# Fitting a nanobody to a Vibrio LysR family regulator

## The starting interface

The starting design is a 119-residue nanobody that rests its CDR2 and CDR3 against a LysR family transcriptional regulator from Vibrio. All structures and binding outcomes described here come from computer prediction, not experiment.

Target sequence: MERHSLDDLLLFVSVARYQSLTQASERLNVPLATLSRKLKRLETNLNCRLFNRSAHHFALTNDGEKYYQLCEPLLLSLNNVTSRIATERQSLSGTSKYQRQLT

Starting nanobody: QVQLVESGGGLVQPGGSLRLSCAASGSTSGILSMGWYRQAPGEQRESVASMFSDGVTEYADSVKGRFTISRDNAKNTVALQMNSLKPEDTAVYYCHADTDENGNMVDYWGQGTQVTVSS

Backbone model:
């Protein structure tokens, strides 16, 4: 039930960072319809709206800002840890690439 | 801007069927999904069925197996076939569209159509 929450949070943070659904779609190589569906699923699972869908410019709701501020540093910290691990493995001979889609 | 026009509501006996239709017009190239929400008096508006532009559909658990959403690919029209209707399906049904407008997510709502299931 909540197994998709972390992946959906990553998509949310990316959309919020780019301030654009289209740019996040292109950057992440995720089709727009899929991205939209997963973001709507995240809002349903959190029982709150994250995006202000009536605004003329990209905007988060108050809840969206709170989730972004809480999640974005944690995801950056996780990405830093995985980059350090990958760098240490490169000095020994190997690299995992799944963690890089966060950058 | 997108305009949504619903049709097909009405009064029906329990066990009966209705078909709702919704046509989108205006700047429709950015539509990511179309579907239906409903709201009964004193209750929150709830999602009923959605059709995404990639053809994926989603349904509320309470309507699975009884309702079917379909799309006319050429006309930006979705329909909701409602079978085996129950009194608890009584509500105002709203067409809804989710759009991408230059990277901004915007949604649009129809005016609503009343569905009443009563003997």
């Amino acid at each position: 039930m909540e197994r998709h929450s972390l992946d959906d949070l990553l998509l949310f943070v990316s959309v919020a960072r780019y301030q654009s659904l289209t740019q996040a779609s292109e950057r992440l190589n995720v089709p727009l319809a899929t991205l939209s569906r997963k973001l709507k699923r995240l809002e349903t699972n959190l029982n709150c709206r994250l995006f202000n869908r009536s605004a003329h410019h990209f905007a988060l709701t108050n809840d969206g800002e709170k989730y972004y501020q809480l999640c974005e540093p944690l995801l950056l910290s996780l990405n830093n840890v995985t980059s350090r691990i990958a760098t240490e493995r490169q000095s020994l001979s190997g690299t995992s690439k799944y963690q890089r889609q966060l950058t | 801007q997108v305009q949504l026009v619903e049709s097909g509501g009405g009064l029906v006996q329990p066990g009966g069927s209705l078909r709702l239709s919704c046509a989108a017009s205006g700047s429709t190239s950015g539509i990511l999904s179309m579907g239906w929400y409903r709201q009964a008096p004193g209750e929150q508006r709830e999602s009923v069925a959605s059709m995404f532009s990639d053809g994926v559909t989603e349904y509320a658990d309470s309507v699975k197996g009884r309702f079917t959403i379909s799309r006319d690919n050429a006309k930006n029209t979705v329909a909701l076939q409602m079978n085996s209707l129950k009194p608890e399906d009584t509500a105002v049904y709203y067409c809804h569209a989710d759009t991408d407008e230059n990277g901004n997510m915007v949604d649009y709502w129809g005016q609503g159509t009343q569905v009443t299931v009563s003997s």

Numbering runs sequentially along each chain, not by an antibody scheme. Target residues are labelled as such; all others are the nanobody's.

CDR2 lies against a target helix, where Phe52, Asp54, Val56 and Glu58 gather around target Arg37. CDR3 spans a broader surface, pairing its backbone with target Leu21 through Gly103 and with target Arg53 through Asp107. Between them, Met105 packs against target Leu21, Leu39 and Phe51. Each step below applies its swaps to the current lead, the best design so far, and is judged against it.

## CDR2 and the CDR3 backbone

The first step is Asp54Ala/Val56Trp/Gly103Phe. Asp54 touches target Ala33 and forms a salt bridge with target Arg37, which Val56 also contacts. Gly103 hydrogen-bonds through its backbone to target Leu21 and Thr22. The variant is predicted to bind far worse and has no reliable pose. Lost charge pairing or crowding by the new rings could each be responsible.

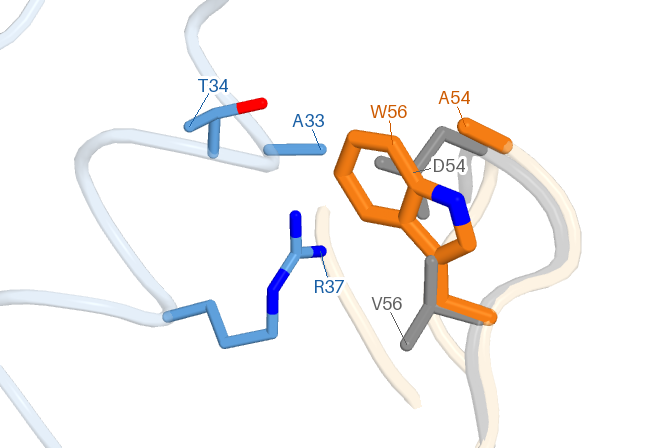
Val56Trp and Asp54Ala overlaid on the earlier pose near target Ala33, Thr34 and Arg37, with old side chains gray, new ones orange and target residues blue. Dashes in these pictures mark polar contacts in a single prediction; a bond that most other predictions lack is treated as absent in the text.

Ser53Asn/Gly103Arg changes a serine that only grazes target Ala33, together with the same glycine. Predicted binding is reduced, and the placement becomes uncertain. A long arginine may be hard to fit where the backbones meet, although its effect cannot be separated from the asparagine's.

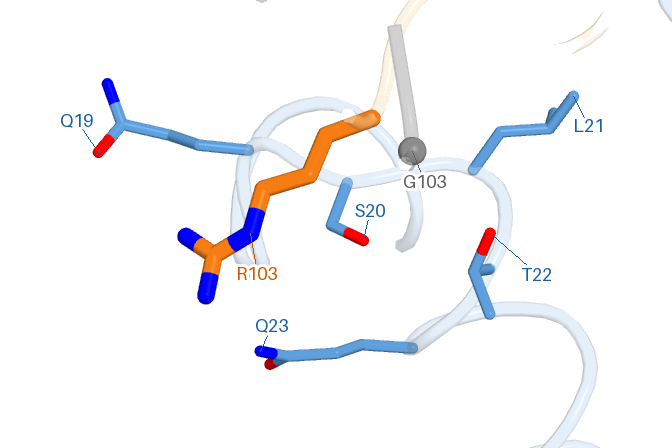
Gly103Arg beside target Ser20, Leu21 and Thr22.

Asp98Asn neutralizes a side chain that hydrogen-bonds to target Ser36 and forms a salt bridge with target Arg53. This swap is expected to help and enters the current lead. Asn98 keeps the bond to target Ser36, while Asp107 takes up the salt bridge, and Ser47 and Ser50 gain hydrogen bonds to target Lys40. The amide seems to preserve the useful polar contact while leaving the arginine to another partner.

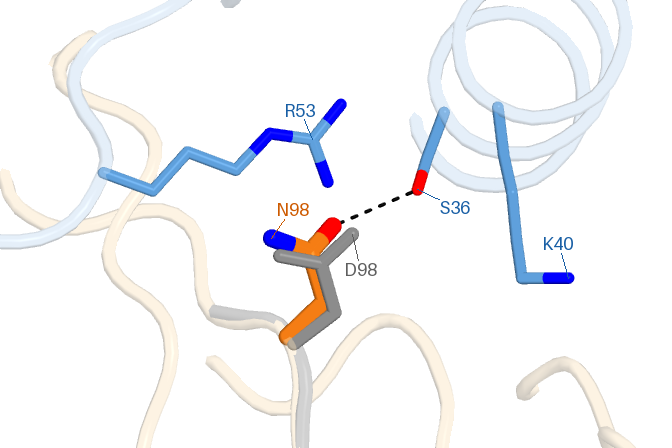
Asp98Asn with target Ser36, Lys40 and Arg53.

Ser53Leu/Gly103Met/Asp107Gly alters the light touch on target Ala33 and the residues whose backbones pair with target Leu21 and Arg53. Predicted binding is sharply reduced, with no dependable docking. Glycine cannot supply the salt bridge of Asp107, and methionine adds bulk at a close approach, so several causes are plausible.

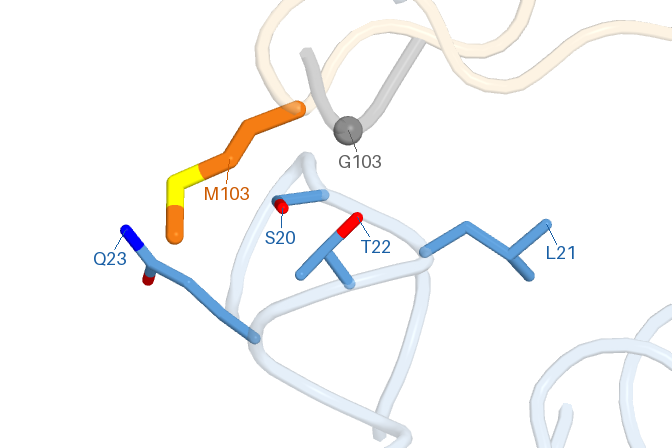
Gly103Met near target Leu21 and Thr22.

## CDR3 side chains and their neighbours

In Asp100Leu/Asn104Val, the outgoing aspartate hydrogen-bonds to target Thr22, while the asparagine bonds to the backbone of target Ala55 and packs against target His57. The pair is predicted to bind better and is carried forward. Leu100 now lies against target Leu21 and Leu32, and Val104 against target His57 and Phe58, though the nanobody's own Leu32 loses touch with target Leu32. Covering nonpolar surface probably outweighs the lost hydrogen bonds, but neither swap can take sole credit.

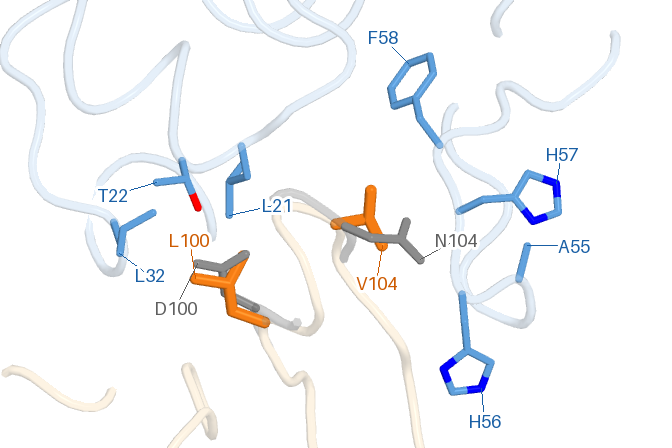
Asn104Val and Asp100Leu among target Leu21, Leu32, His57 and Phe58.

Asp107Glu lengthens the acid that engages target Arg53 through backbone pairing, packing and a salt bridge. It is expected to hurt badly, and no convincing complex emerges. Since the charge is unchanged, the extra methylene presumably disturbs the geometry of this particular loop.

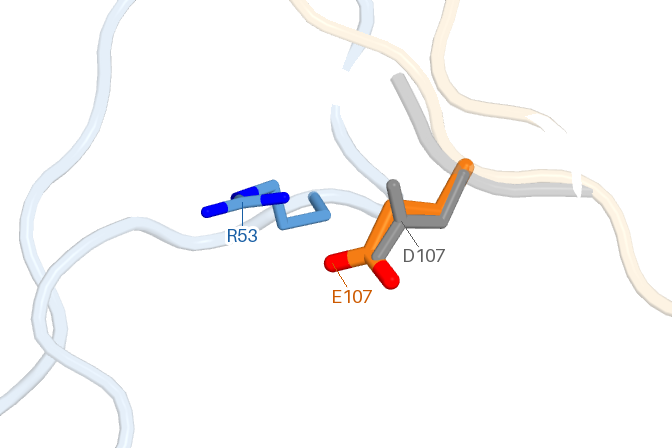
Asp107Glu overlaid on the earlier pose beside target Arg53.

The next step, Leu32Val/Gly103Ala/Val106Glu, changes residues that contact target Ser36, Leu21 and His56, respectively. The design is predicted to bind much worse and finds no settled position. Shortening the CDR1 leucine, restricting the glycine's backbone freedom and charging a packing residue might all contribute.

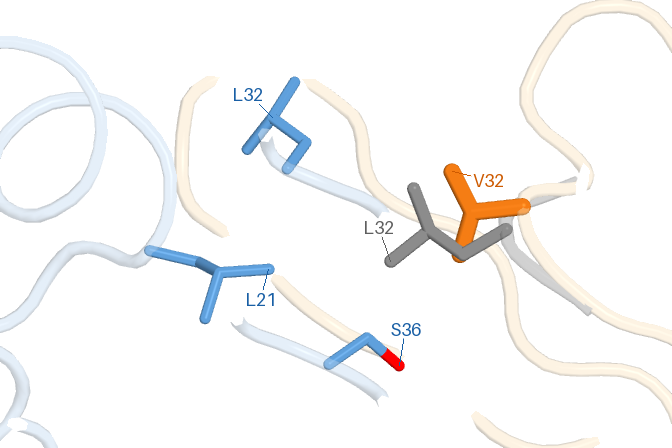
Leu32Val overlaid on the earlier pose near target Leu21, Leu32 and Ser36.

Phe52Glu/Glu101Gln/Val106Gln replaces the ring lying against target Arg37, along with residues that hydrogen-bond to and pack against target His56. Predicted binding is greatly reduced, and the pose is unreliable. Glutamate can pair with arginine, but it lacks phenylalanine's broad packing face. That may matter, as may the changes around the histidine.

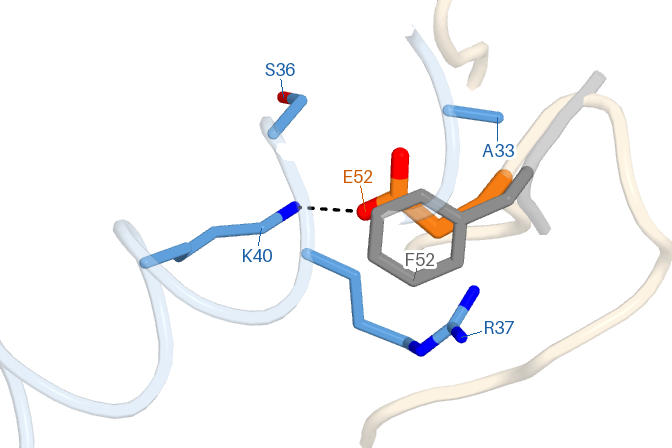
Phe52Glu facing target Arg37 and Lys40.

Val104Glu puts a charge where valine rests on target His57 and Phe58. The variant is predicted to bind far worse, with no trustworthy placement. A carboxylate is costly to strip of water, and this partly aromatic patch probably offers too little in return.

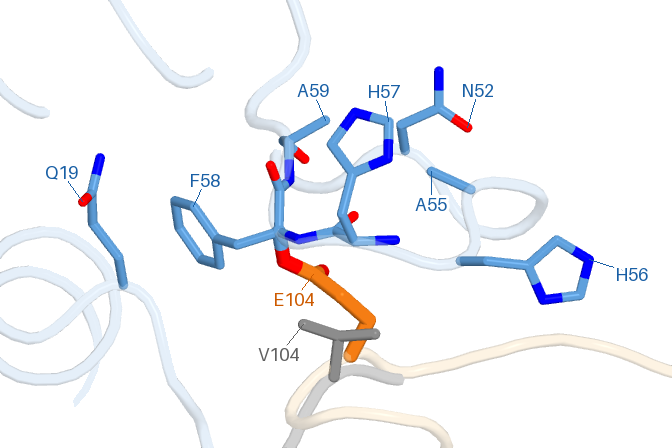
Val104Glu near target His56, His57 and Phe58.

## The Arg37 helix and the His56 loop

Phe52Tyr/Asp54Leu/Tyr108Trp changes the ring and the acid that meet target Arg37, plus a tyrosine that brushes target His56. The combination is expected to hurt severely and leaves the docking unresolved. Losing the Asp54 salt bridge is a plausible cause, though the larger aromatic side chains could also interfere.

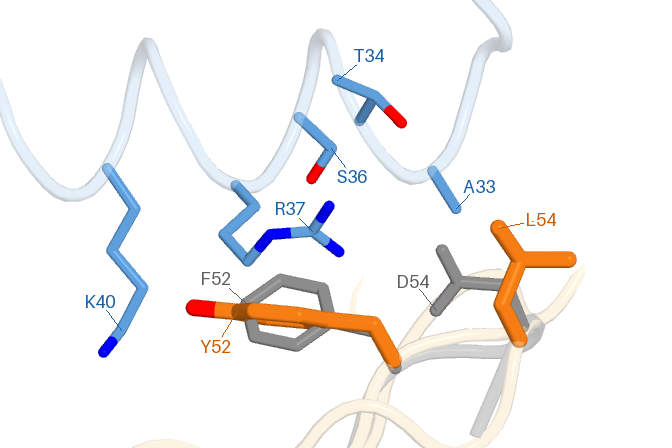
Phe52Tyr and Asp54Leu overlaid on the earlier pose near target Ala33, Arg37 and Lys40.

Asp54Arg/Met105Ala/Tyr108Lys changes that acid and tyrosine again, along with a methionine now packed against target Leu21, Phe51 and Arg53. Predicted binding is much reduced, and no clear pose remains. Arg54 would face a like charge in target Arg37, while alanine would probably leave empty space beneath CDR3.

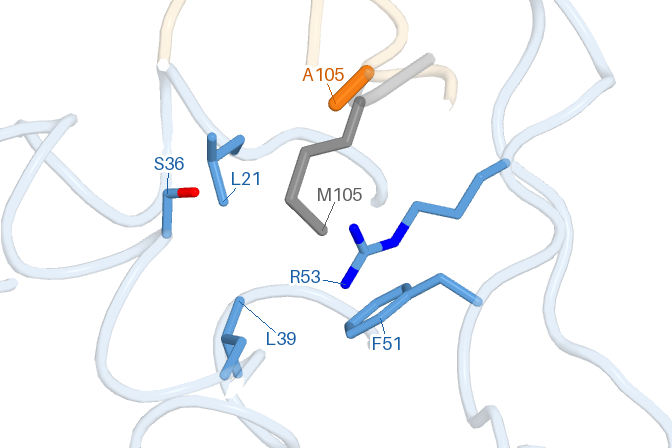
Met105Ala overlaid on the earlier pose among target Leu21, Leu39, Phe51 and Arg53.

Leu100Ile/Gly103Asp/Val106Pro involves the leucine on target Leu21 and Leu32, the glycine paired with target Leu21, and the valine on target His56. The variant is predicted to bind worse. Asp103 makes hydrogen bonds to target Ser20, Leu21 and Thr22, so a side chain can fit here, but the backbone-to-backbone pairing disappears. Ile100 no longer reaches target Leu32, and Pro106 leaves target His56. Contacts with target Lys40 and Phe58 are also lost. The new bonds and some added packing elsewhere apparently fail to compensate.

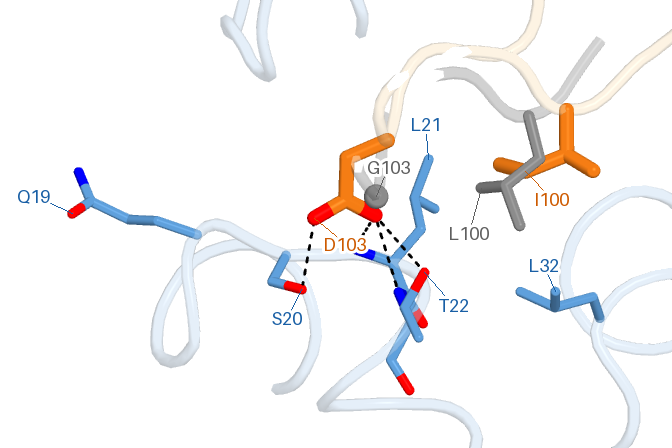
Gly103Asp and Leu100Ile with target Ser20, Leu21, Thr22 and Leu32.

Ser53Thr/Glu101Asp/Val106Gly enlarges the serine near target Ala33 and shortens both Glu101, which bonds to target His56, and Val106, which packs against it. These swaps are expected to hurt greatly, and the nanobody cannot be placed with confidence. The shorter residues may fall short of the histidine, and glycine may loosen the loop.

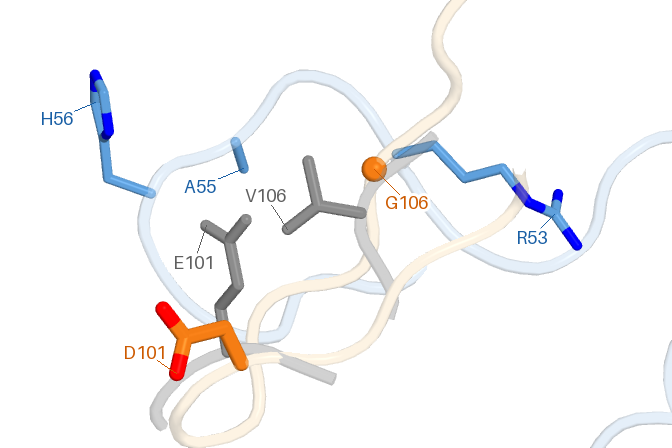
Val106Gly and Glu101Asp near target Arg53, Ala55 and His56.

Tyr108Gly removes a ring that makes only glancing contact with target His56. Predicted binding is reduced, and Gly108 has no lasting contact with the target. So small a lost contact hardly explains the result; the tyrosine may instead support the base of CDR3.

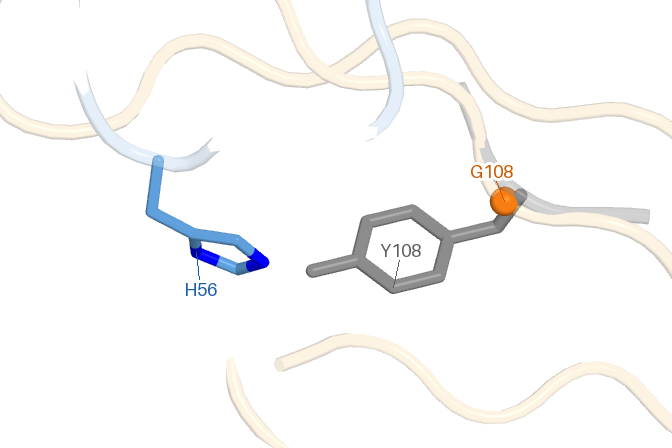
Tyr108Gly beside target His56.

## CDR3 around target Arg53

Val104Asn/Asp107Glu restores the original asparagine in place of the valine on target His57 and Phe58, and lengthens the acid paired with target Arg53. The design is predicted to bind far worse and lacks a credible pose. Asp107Glu did the same alone, so this step says little against asparagine.

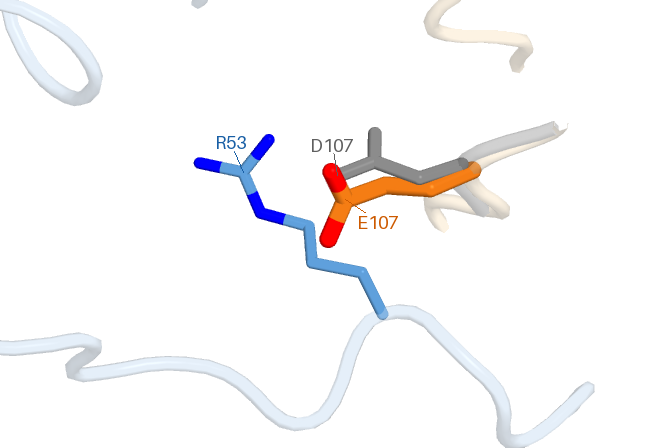
Asp107Glu overlaid on the earlier pose next to target Arg53.

Val104Asn/Met105Glu/Asp107Glu repeats those swaps and also replaces the methionine on target Leu21, Phe51 and Arg53. Predicted binding is improved, and this becomes the current lead. Glu105 still packs against target Leu21 and Arg53, while adding a salt bridge to that arginine and a hydrogen bond to target Ser36. Glu107 keeps its backbone pairing but now forms its salt bridge with target Arg49. Asn104 bonds to the backbone of target Gln19 and Leu21, and Gly103 gains backbone pairing with target Thr22. Meanwhile, Leu32 and Asn98 lose contacts with target Ser36, and Leu100 with target Leu21.

Only Met105Glu separates this variant from the preceding one, so it accounts for the reversal in this background. It probably satisfies target Arg53 and frees the longer Glu107 to reach another arginine. A swap that looks costly alone can thus belong to a favourable combination.

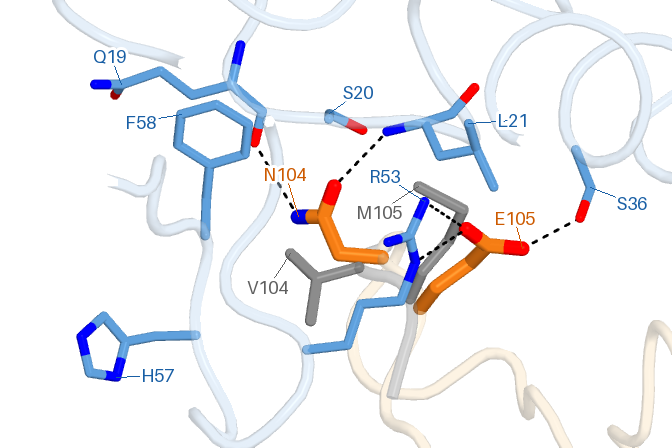
Met105Glu and Val104Asn with target Gln19, Leu21, Ser36, Arg53 and Phe58.

Glu101Asn/Gly103Ser/Val106Leu changes the hydrogen-bonding and packing partners of target His56, plus the glycine paired with target Leu21 and Thr22. The variant is predicted to bind much worse, its position left uncertain. Each swap is modest, but together they may spoil the loop's close fit.

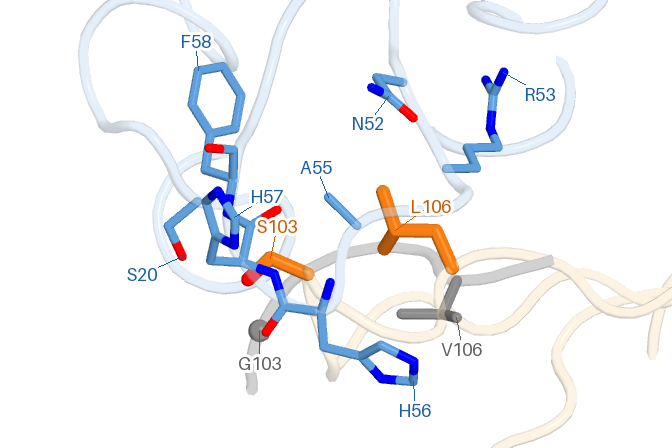
Gly103Ser and Val106Leu overlaid on the earlier pose near target Ser20, Arg53 and His56.

Leu32Asn/Glu105Ile changes a leucine that now only skims target Leu21, Leu32 and Ser36, and the glutamate bonded to target Ser36 and Arg53. This step is expected to hurt badly and yields no firm pose. Isoleucine cannot make those polar bonds, echoing the poor predictions when Met105 accompanied Glu107, although Asn32 may contribute.

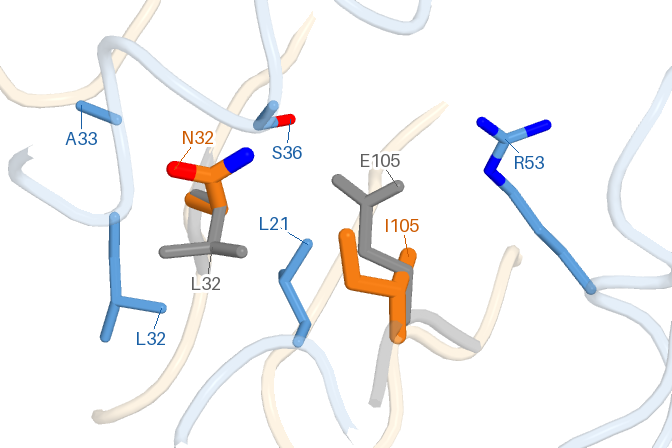
Glu105Ile and Leu32Asn overlaid on the earlier pose near target Leu21, Ser36 and Arg53.

## The resulting complex

The best design comes from the Val104Asn/Met105Glu/Asp107Glu step. It is predicted to bind far better than the start, with a confidently modelled interface. Because position 104 returns to asparagine, its net changes are Asp98Asn/Asp100Leu/Met105Glu/Asp107Glu.

Final nanobody: QVQLVESGGGLVQPGGSLRLSCAASGSTSGILSMGWYRQAPGEQRESVASMFSDGVTEYADSVKGRFTISRDNAKNTVALQMNSLKPEDTAVYYCHANTLENGNEVEYWGQGTQVTVSS

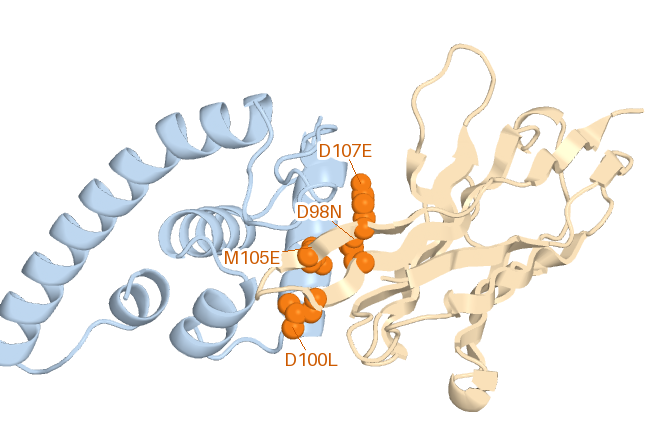
The final complex, with the target pale blue, the nanobody pale orange and side chains that differ from the start as orange spheres.

## What this target wants

The predictions favor acids placed precisely against the target's arginines: Asp54 at target Arg37, Glu105 at target Arg53 and Glu107 at target Arg49. Glu107 is favoured only in the company of Glu105. Acidity is not useful everywhere, since neutral asparagine is preferred at 98, and leucine at 100 arrived in a favourable pair, although neither is a main contact in the final model.

They also favor close backbone pairing, through Gly103 with target Leu21 and Thr22 and through position 107 with target Arg53. Position 104 suits a compact, neutral residue, valine or asparagine according to its neighbours. Phe52, Val56 and Glu58 pack around target Arg37, Glu101 and Val106 hold target His56, and framework residues Tyr37 and Ser47 hydrogen-bond to target Lys40.

The clearest things to avoid are glutamate at 104, glycine at 108 and lengthening Asp107 alone. Every variant that replaced Phe52, Asp54, Glu101, Gly103 or Val106 is also predicted to bind worse. Those swaps always came with others, so keeping these residues is prudent, though their individual importance remains uncertain.